Nanobody recognition of the SunI-like PH domain

A glutamine on a helix near the C-terminus marked the site, which ran from that helix to a neighbouring strand. The target was the sublancin immunity protein SunI-like PH domain-containing protein from an unclassified Bacillus, or possibly one domain of it.

Target sequence: MTVEIMDNEDFIILKWQLSHIEIPKNDILSIKQDDTYAGDPSATVRLGFPYASTDRLLIETRHDKYLVFTNESPKFLRILQTEVK

Starting nanobody: QVQLVESGGGLVQAGGSLRLSCAASGRTSRLLAIGWFRQAPGKEREIVGAIYAGGGNTYYADSVRGRVTISRDYAQNTVYLQMNSLKPEDTAVYYCAASTVFFPPSRLTEGTFDYWGQGTQVTVSS

Computed backbone of the complex, before any changes:
Amino acid sequence: MTVEIMDNEDFIILKWQLSHIEIPKNDILSIKQDDTYAGDPSATVRLGFPYASTDRLLIETRHDKYLVFTNESPKFLRILQTEVK
Amino acid sequence: QVQLVESGGGLVQAGGSLRLSCAASGRTSRLLAIGWFRQAPGKEREIVGAIYAGGGNTYYADSVRGRVTISRDYAQNTVYLQMNSLKPEDTAVYYCAASTVFFPPSRLTEGTFDYWGQGTQVTVSS
Repeated sequence: MTVEIMDNEDFIILKWQLSHIEIPKNDILSIKQDDTYAGDPSATVRLGFPYASTDRLLIETRHDKYLVFTNESPKFLRILQTEVK
Repeated sequence: QVQLVESGGGLVQAGGSLRLSCAASGRTSRLLAIGWFRQAPGKEREIVGAIYAGGGNTYYADSVRGRVTISRDYAQNTVYLQMNSLKPEDTAVYYCAASTVFFPPSRLTEGTFDYWGQGTQVTVSS
């Protein structure tokens, strides 16, 4: 019961429960960690639960601001930092 | 709080090489990028390149692409800028900078980095 992240050549793919979200890599504006338990209230899309997670990643894109609750922030950051070719 | 200290600057002949070091200390676990900037007299500070945490991906500005390499020594918490085929126009103060926020390479500017070293002078003679 965790947020899953994958990528392909052009997209970052986030899966959480019934949600399947594709974010064009070129739409990503910034990524940072959020130090609060409940996460930044300005996020327009929230994935995962605060309990049983150690990290909060805030992904700002051209269209939405995603807050991801995860135990796997190194993996998320590695995948999210991949440039679109 | 993060402290950055550059070293390795100096005088070098055109066509030569120089390696700059950036030693990072303090609360470095939150750093997501370390970049190199340079500023020639009377010019704006410009990015030279950056290295990202996680996978170690690098970015290089077009003006130096192919002539510089950024690398990291995790054990010494140090980032290096190797510069080859140096030209007089590479003469500048070189700065190490660090950020706790990931920005894609196309969005990297002076304003996207929060911590700065004091700078080290590189002078390339003809």

All structures and effects on binding were computed, and none was measured. Residues are numbered sequentially along each chain, not by an antibody scheme.

At the start, F102 of the nanobody's CDR3 lay against that glutamine, target Q81, and against target I31, with which it shared a backbone hydrogen bond. Binder V101, F103, P104 and R107 lined the target strand from L29 to K32. From CDR1, R30 reached target Q33 and D35, and L32 met target L77.

Trial 1. Y52->W, in CDR2, was predicted to improve binding greatly. The tyrosine had only grazed target Q81, whereas the tryptophan rested against it, probably because the broader indole could cover more of the glutamine. Binder R107 lost a hydrogen bond to the backbone of target L29 and came near the like charge of target R62, but the variant still became the working design.

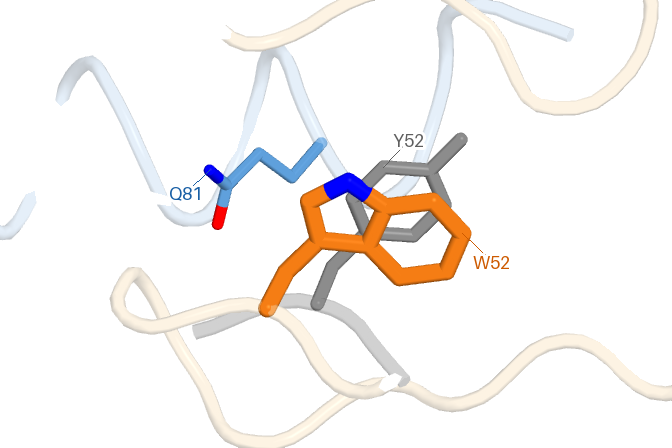
Y52->W beside target Q81, with the old side chain gray, the new one orange and the target's residues blue. Each close-up shows one of several predicted models, with close polar atoms joined by dashes; a bond that most other predictions lack is treated as absent in the text.

Trial 2. With L32->N, in CDR1, predicted affinity decreased sharply. The leucine had made a hydrophobic contact with target L77, and the asparagine variant could not be placed reliably on the target. A polar amide was presumably a poor partner for that nonpolar side chain. Leucine stayed.

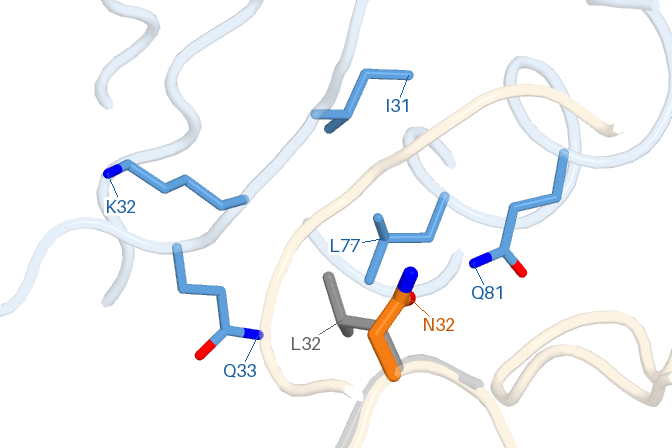
L32->N, laid onto the earlier design's pose, with target I31, K32, Q33, L77 and Q81.

Trial 3. F102->Y, in CDR3, was predicted to destabilize the complex severely. Tyrosine kept the backbone bond to target I31 and the packing against I31 and Q81, but lost target V84. Binder P104, P105 and S106 also let go of target K85, although P104 gained target L29. Accommodating the hydroxyl may have displaced the loop, and the edit was dropped.

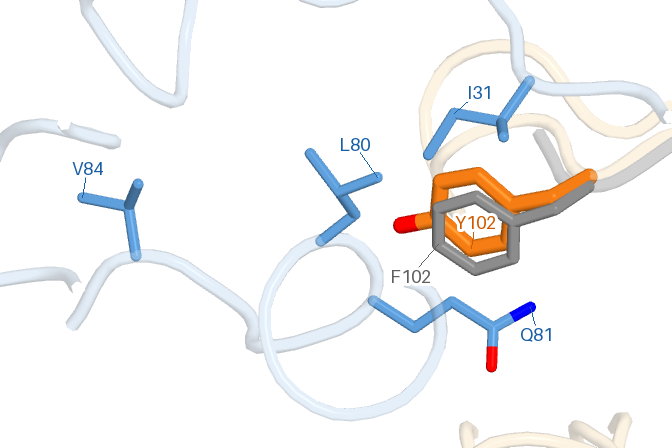
F102->Y with target I31, L80, Q81 and V84.

Trial 4. The CDR3 variant P104->D was predicted to bind far worse and was set aside. Proline had nestled against target V84 and K85, while aspartate gave no dependable model of the complex. Even with a lysine nearby, a carboxylate apparently could not replace the rigid, nonpolar ring.

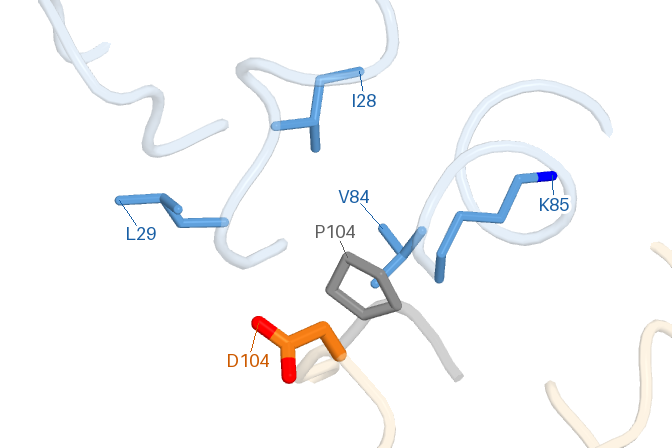
P104->D with target I28, L29, V84 and K85.

Trial 5. R30->S, in CDR1, was predicted to diminish binding. Arginine had formed a salt bridge with target D35 and hydrogen bonds with target Q33, including its backbone. Serine, short and uncharged, made no lasting contact, which plausibly accounted for the loss. Arginine was retained.

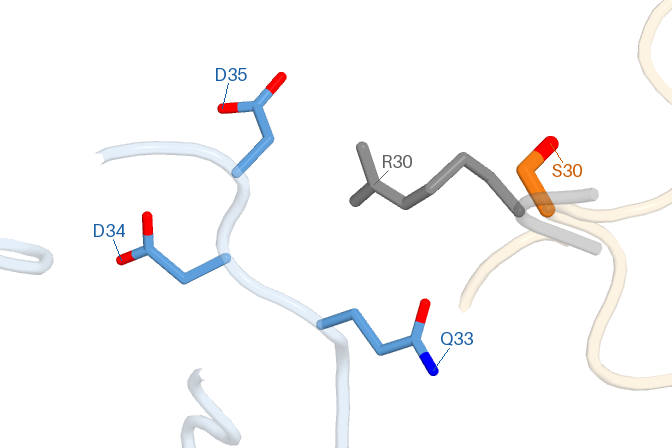
R30->S near target Q33, D34 and D35.

Trial 6. F102->H was predicted to impair binding heavily. Phenylalanine had sat among target I31, Q81 and V84, but the position of the histidine variant was uncertain. The smaller, more polar ring probably suited this largely hydrophobic patch poorly, and the working design was unchanged.

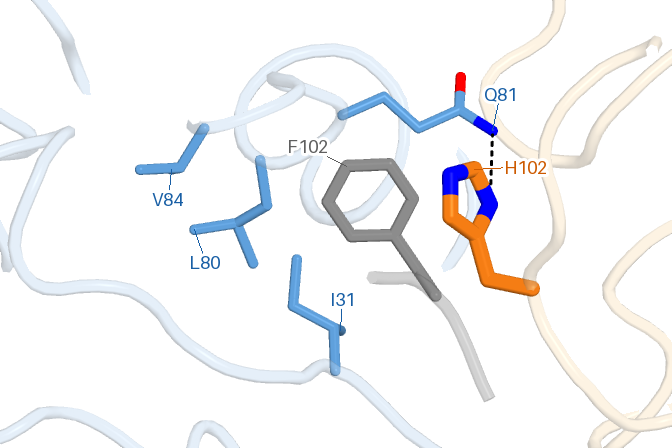
F102->H among target I31, L80, Q81 and V84.

Trial 7. Predicted affinity increased with N57->S, in CDR2. Both asparagine and serine hydrogen-bonded to target T82, so the local contacts did not explain the gain. Further away, binder P104 picked up a contact with target L29, which may have contributed. Serine joined W52 in the working design.

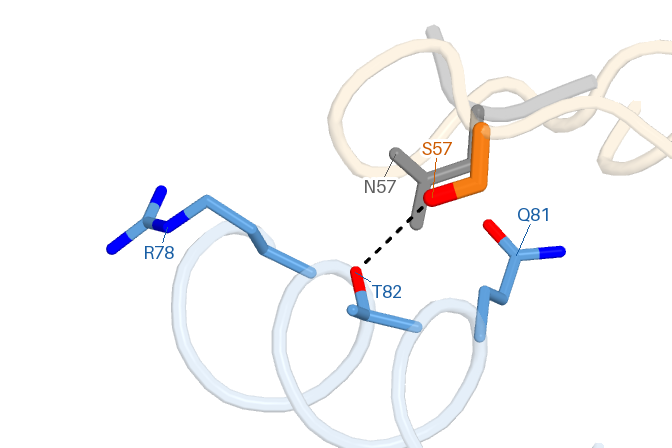
N57->S with target R78, Q81 and T82.

Trial 8. F103->H, in CDR3, was predicted to destabilize the complex. Phenylalanine had lain against target S30, whereas histidine merely brushed L29 and S30, and the backbone of binder L32 lost its hydrogen bond to target Q81. The larger ring seemed to cover the strand better, and it was kept.

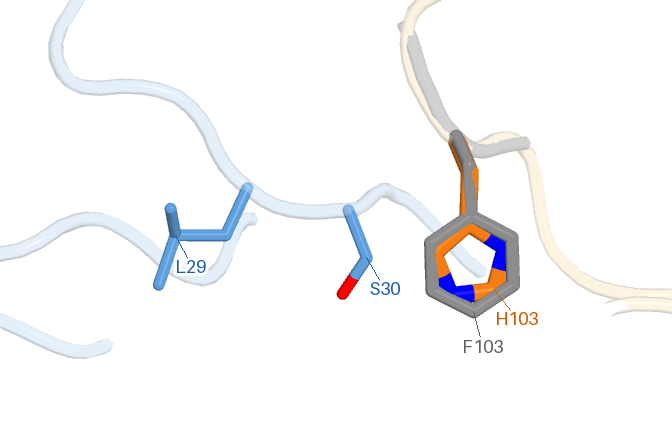
F103->H beside target L29 and S30.

Trial 9. F102->W was predicted to bind much worse. Tryptophan preserved the backbone bond and packing with target I31, but exchanged target Q81 and V84 for I28 and L80. Binder S57 gained contacts with target Q81, while binder L32 lost its bond to that residue and P104 left target V84 and K85. The bulkier ring appeared to fit only at its neighbours' expense, so phenylalanine remained.

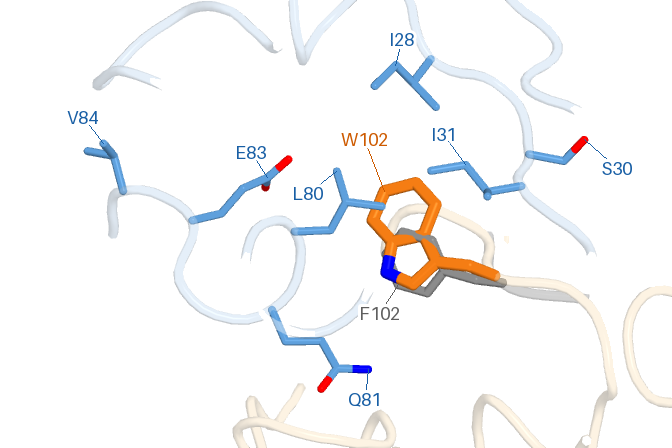
F102->W with target I28, I31, L80, Q81 and V84.

Trial 10. V101->W, in CDR3, brought a large decrease in predicted affinity and was discarded. Valine had leaned on target K32, and no trustworthy arrangement emerged with tryptophan. The indole may have been too large to sit beside the backbone pairing of binder F102 with target I31.

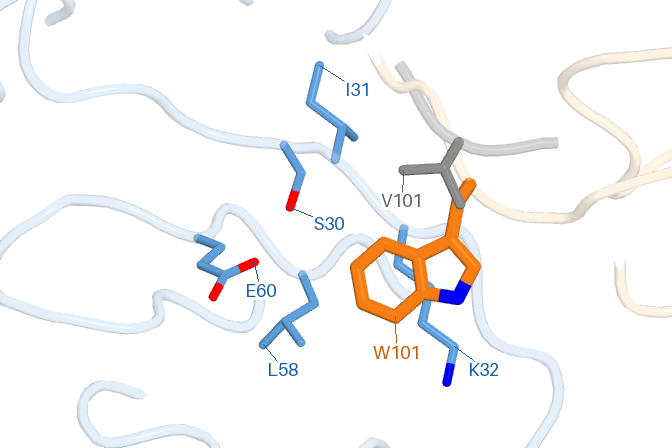
V101->W with target S30, I31, K32, L58 and E60.

Trial 11. G55->H, in CDR2, was predicted to diminish binding greatly. Glycine had scarcely reached target R78, whereas histidine pressed against it and hydrogen-bonded to target T82. Binder L32, however, lost its hold on both target L77 and Q81. The new contacts seemingly did not repay that loss, and glycine stayed.

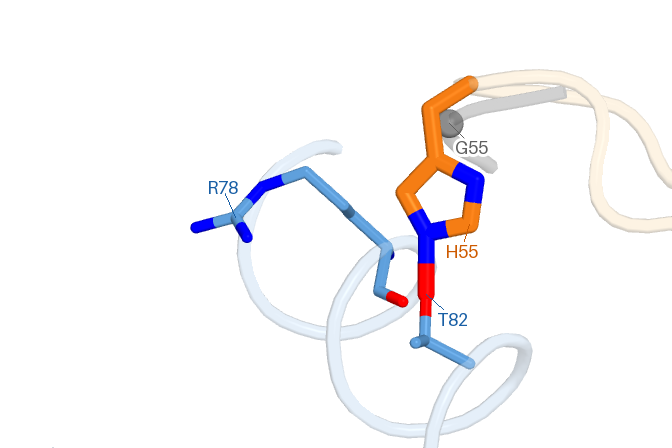
G55->H near target R78 and T82.

Trial 12. V101->E was predicted to impair binding severely. Glutamate packed against target K32 as valine had and added a salt bridge to it, while binder P104 lost target L29. These contacts did not readily explain so large a penalty. The cost of desolvating a charge, or the loss of valine's preference for an extended backbone, may have mattered. The edit was not adopted.

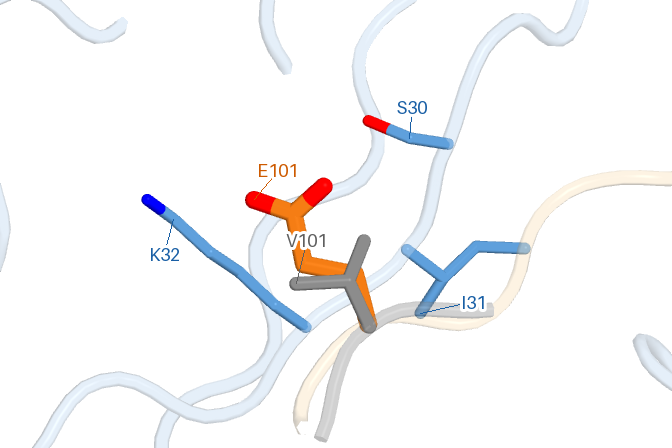
V101->E with target S30, I31 and K32.

Trial 13. L32->F was predicted to destabilize the complex markedly. Leucine had touched target L77 and bonded through its backbone to target Q81, but the phenylalanine variant found no convincing placement. Taken with the asparagine result, this suggested that size and shape mattered here as well as hydrophobicity. Leucine again remained.

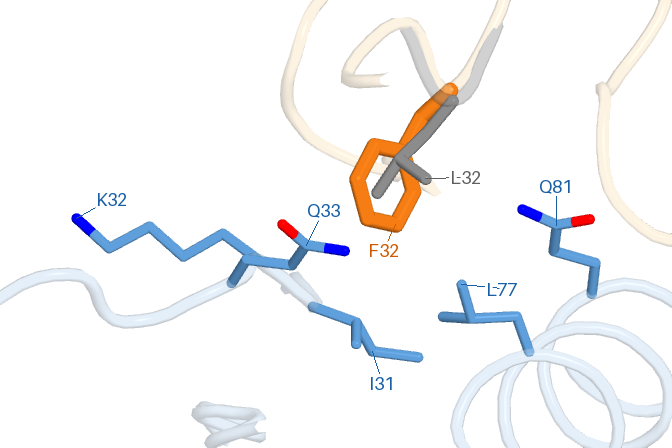
L32->F with target I31, K32, Q33, L77 and Q81.

Trial 14. With P104->A, predicted affinity decreased steeply. Proline's packing against target L29, V84 and K85 gave way to a backbone hydrogen bond with L29, and binder S106 lost its backbone bond to K85. As with aspartate, removing the ring probably cost both contact surface and loop rigidity. Proline was kept.

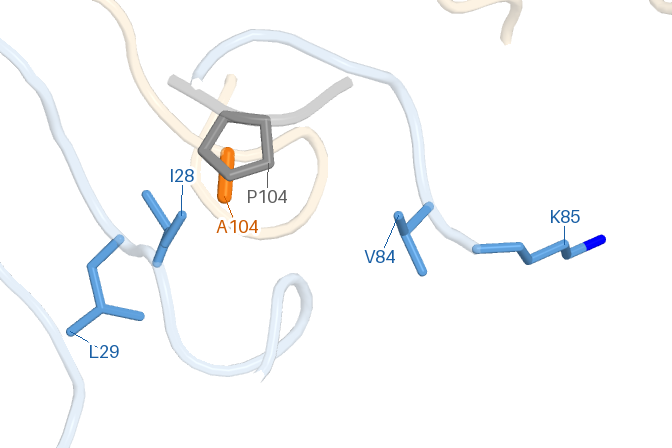
P104->A among target I28, L29, V84 and K85.

Trial 15. The CDR3 variant P105->V was predicted to bind far worse and was not carried forward. Proline had rested on target K85, and with valine the complex could not be modelled with confidence. Because valine is also small and nonpolar, the likelier loss was proline's constraint on the backbone.

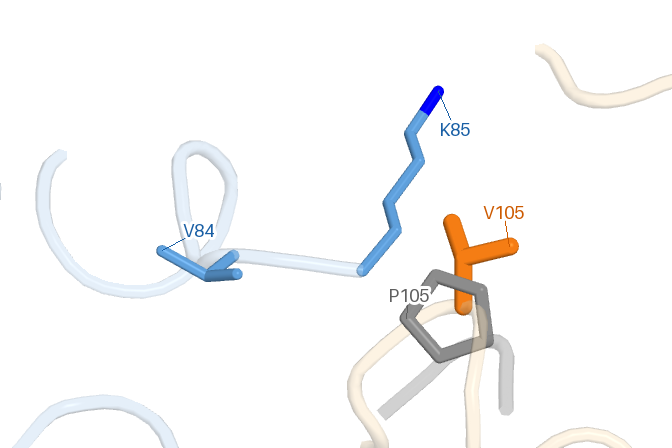
P105->V beside target V84 and K85.

Trial 16. G54->Y, in CDR2, was predicted to boost binding. Glycine had offered only a hydrogen bond from its backbone to target Q81. Tyrosine kept this and laid its ring along target P74, L77, R78 and Q81. The added cover on the helix probably outweighed the loss of the backbone pairing between binder S106 and target K85, and the edit entered the working design.

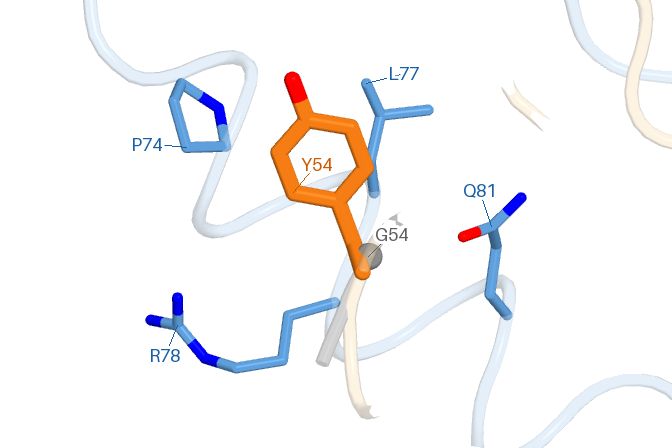
G54->Y with target P74, L77, R78 and Q81.

The best design overall combined Y52->W, G54->Y and N57->S, all in CDR2. It was predicted to bind far better than the starting nanobody, and its interface was modelled with confidence.

Final nanobody: QVQLVESGGGLVQAGGSLRLSCAASGRTSRLLAIGWFRQAPGKEREIVGAIWAYGGSTYYADSVRGRVTISRDYAQNTVYLQMNSLKPEDTAVYYCAASTVFFPPSRLTEGTFDYWGQGTQVTVSS

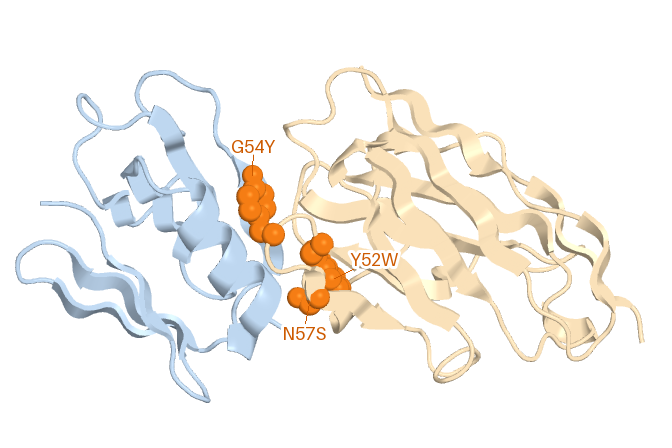
The whole final complex, with the target pale blue, the binder pale orange and side chains that differ from the start as orange spheres.

The predictions favored a binder that held the target's strand and helix together. In CDR3, this meant phenylalanine at 102, backbone-paired with target I31 and packed among I31, Q81 and V84. It was best flanked by a compact valine at 101 against target K32, a phenylalanine at 103 over target S30, and prolines at 104 and 105 against the target's C-terminus. In CDR1, the models preferred a long, positive arginine at 30 for target Q33 and D35, and an aliphatic leucine at 32 for target L77.

The room for predicted improvement lay in CDR2, facing the helix around target Q81. There the favored residues were large aromatics at 52 and 54, glycine over histidine at 55, and a small, polar serine at 57. The predictions argued against other aromatic rings at binder position 102, histidine at 103, bulk or negative charge at 101, a polar or aromatic residue at 32, a short side chain at 30, and removal of either proline. An added salt bridge or hydrogen bond did not improve predicted binding in the variants that gave up existing packing along with it.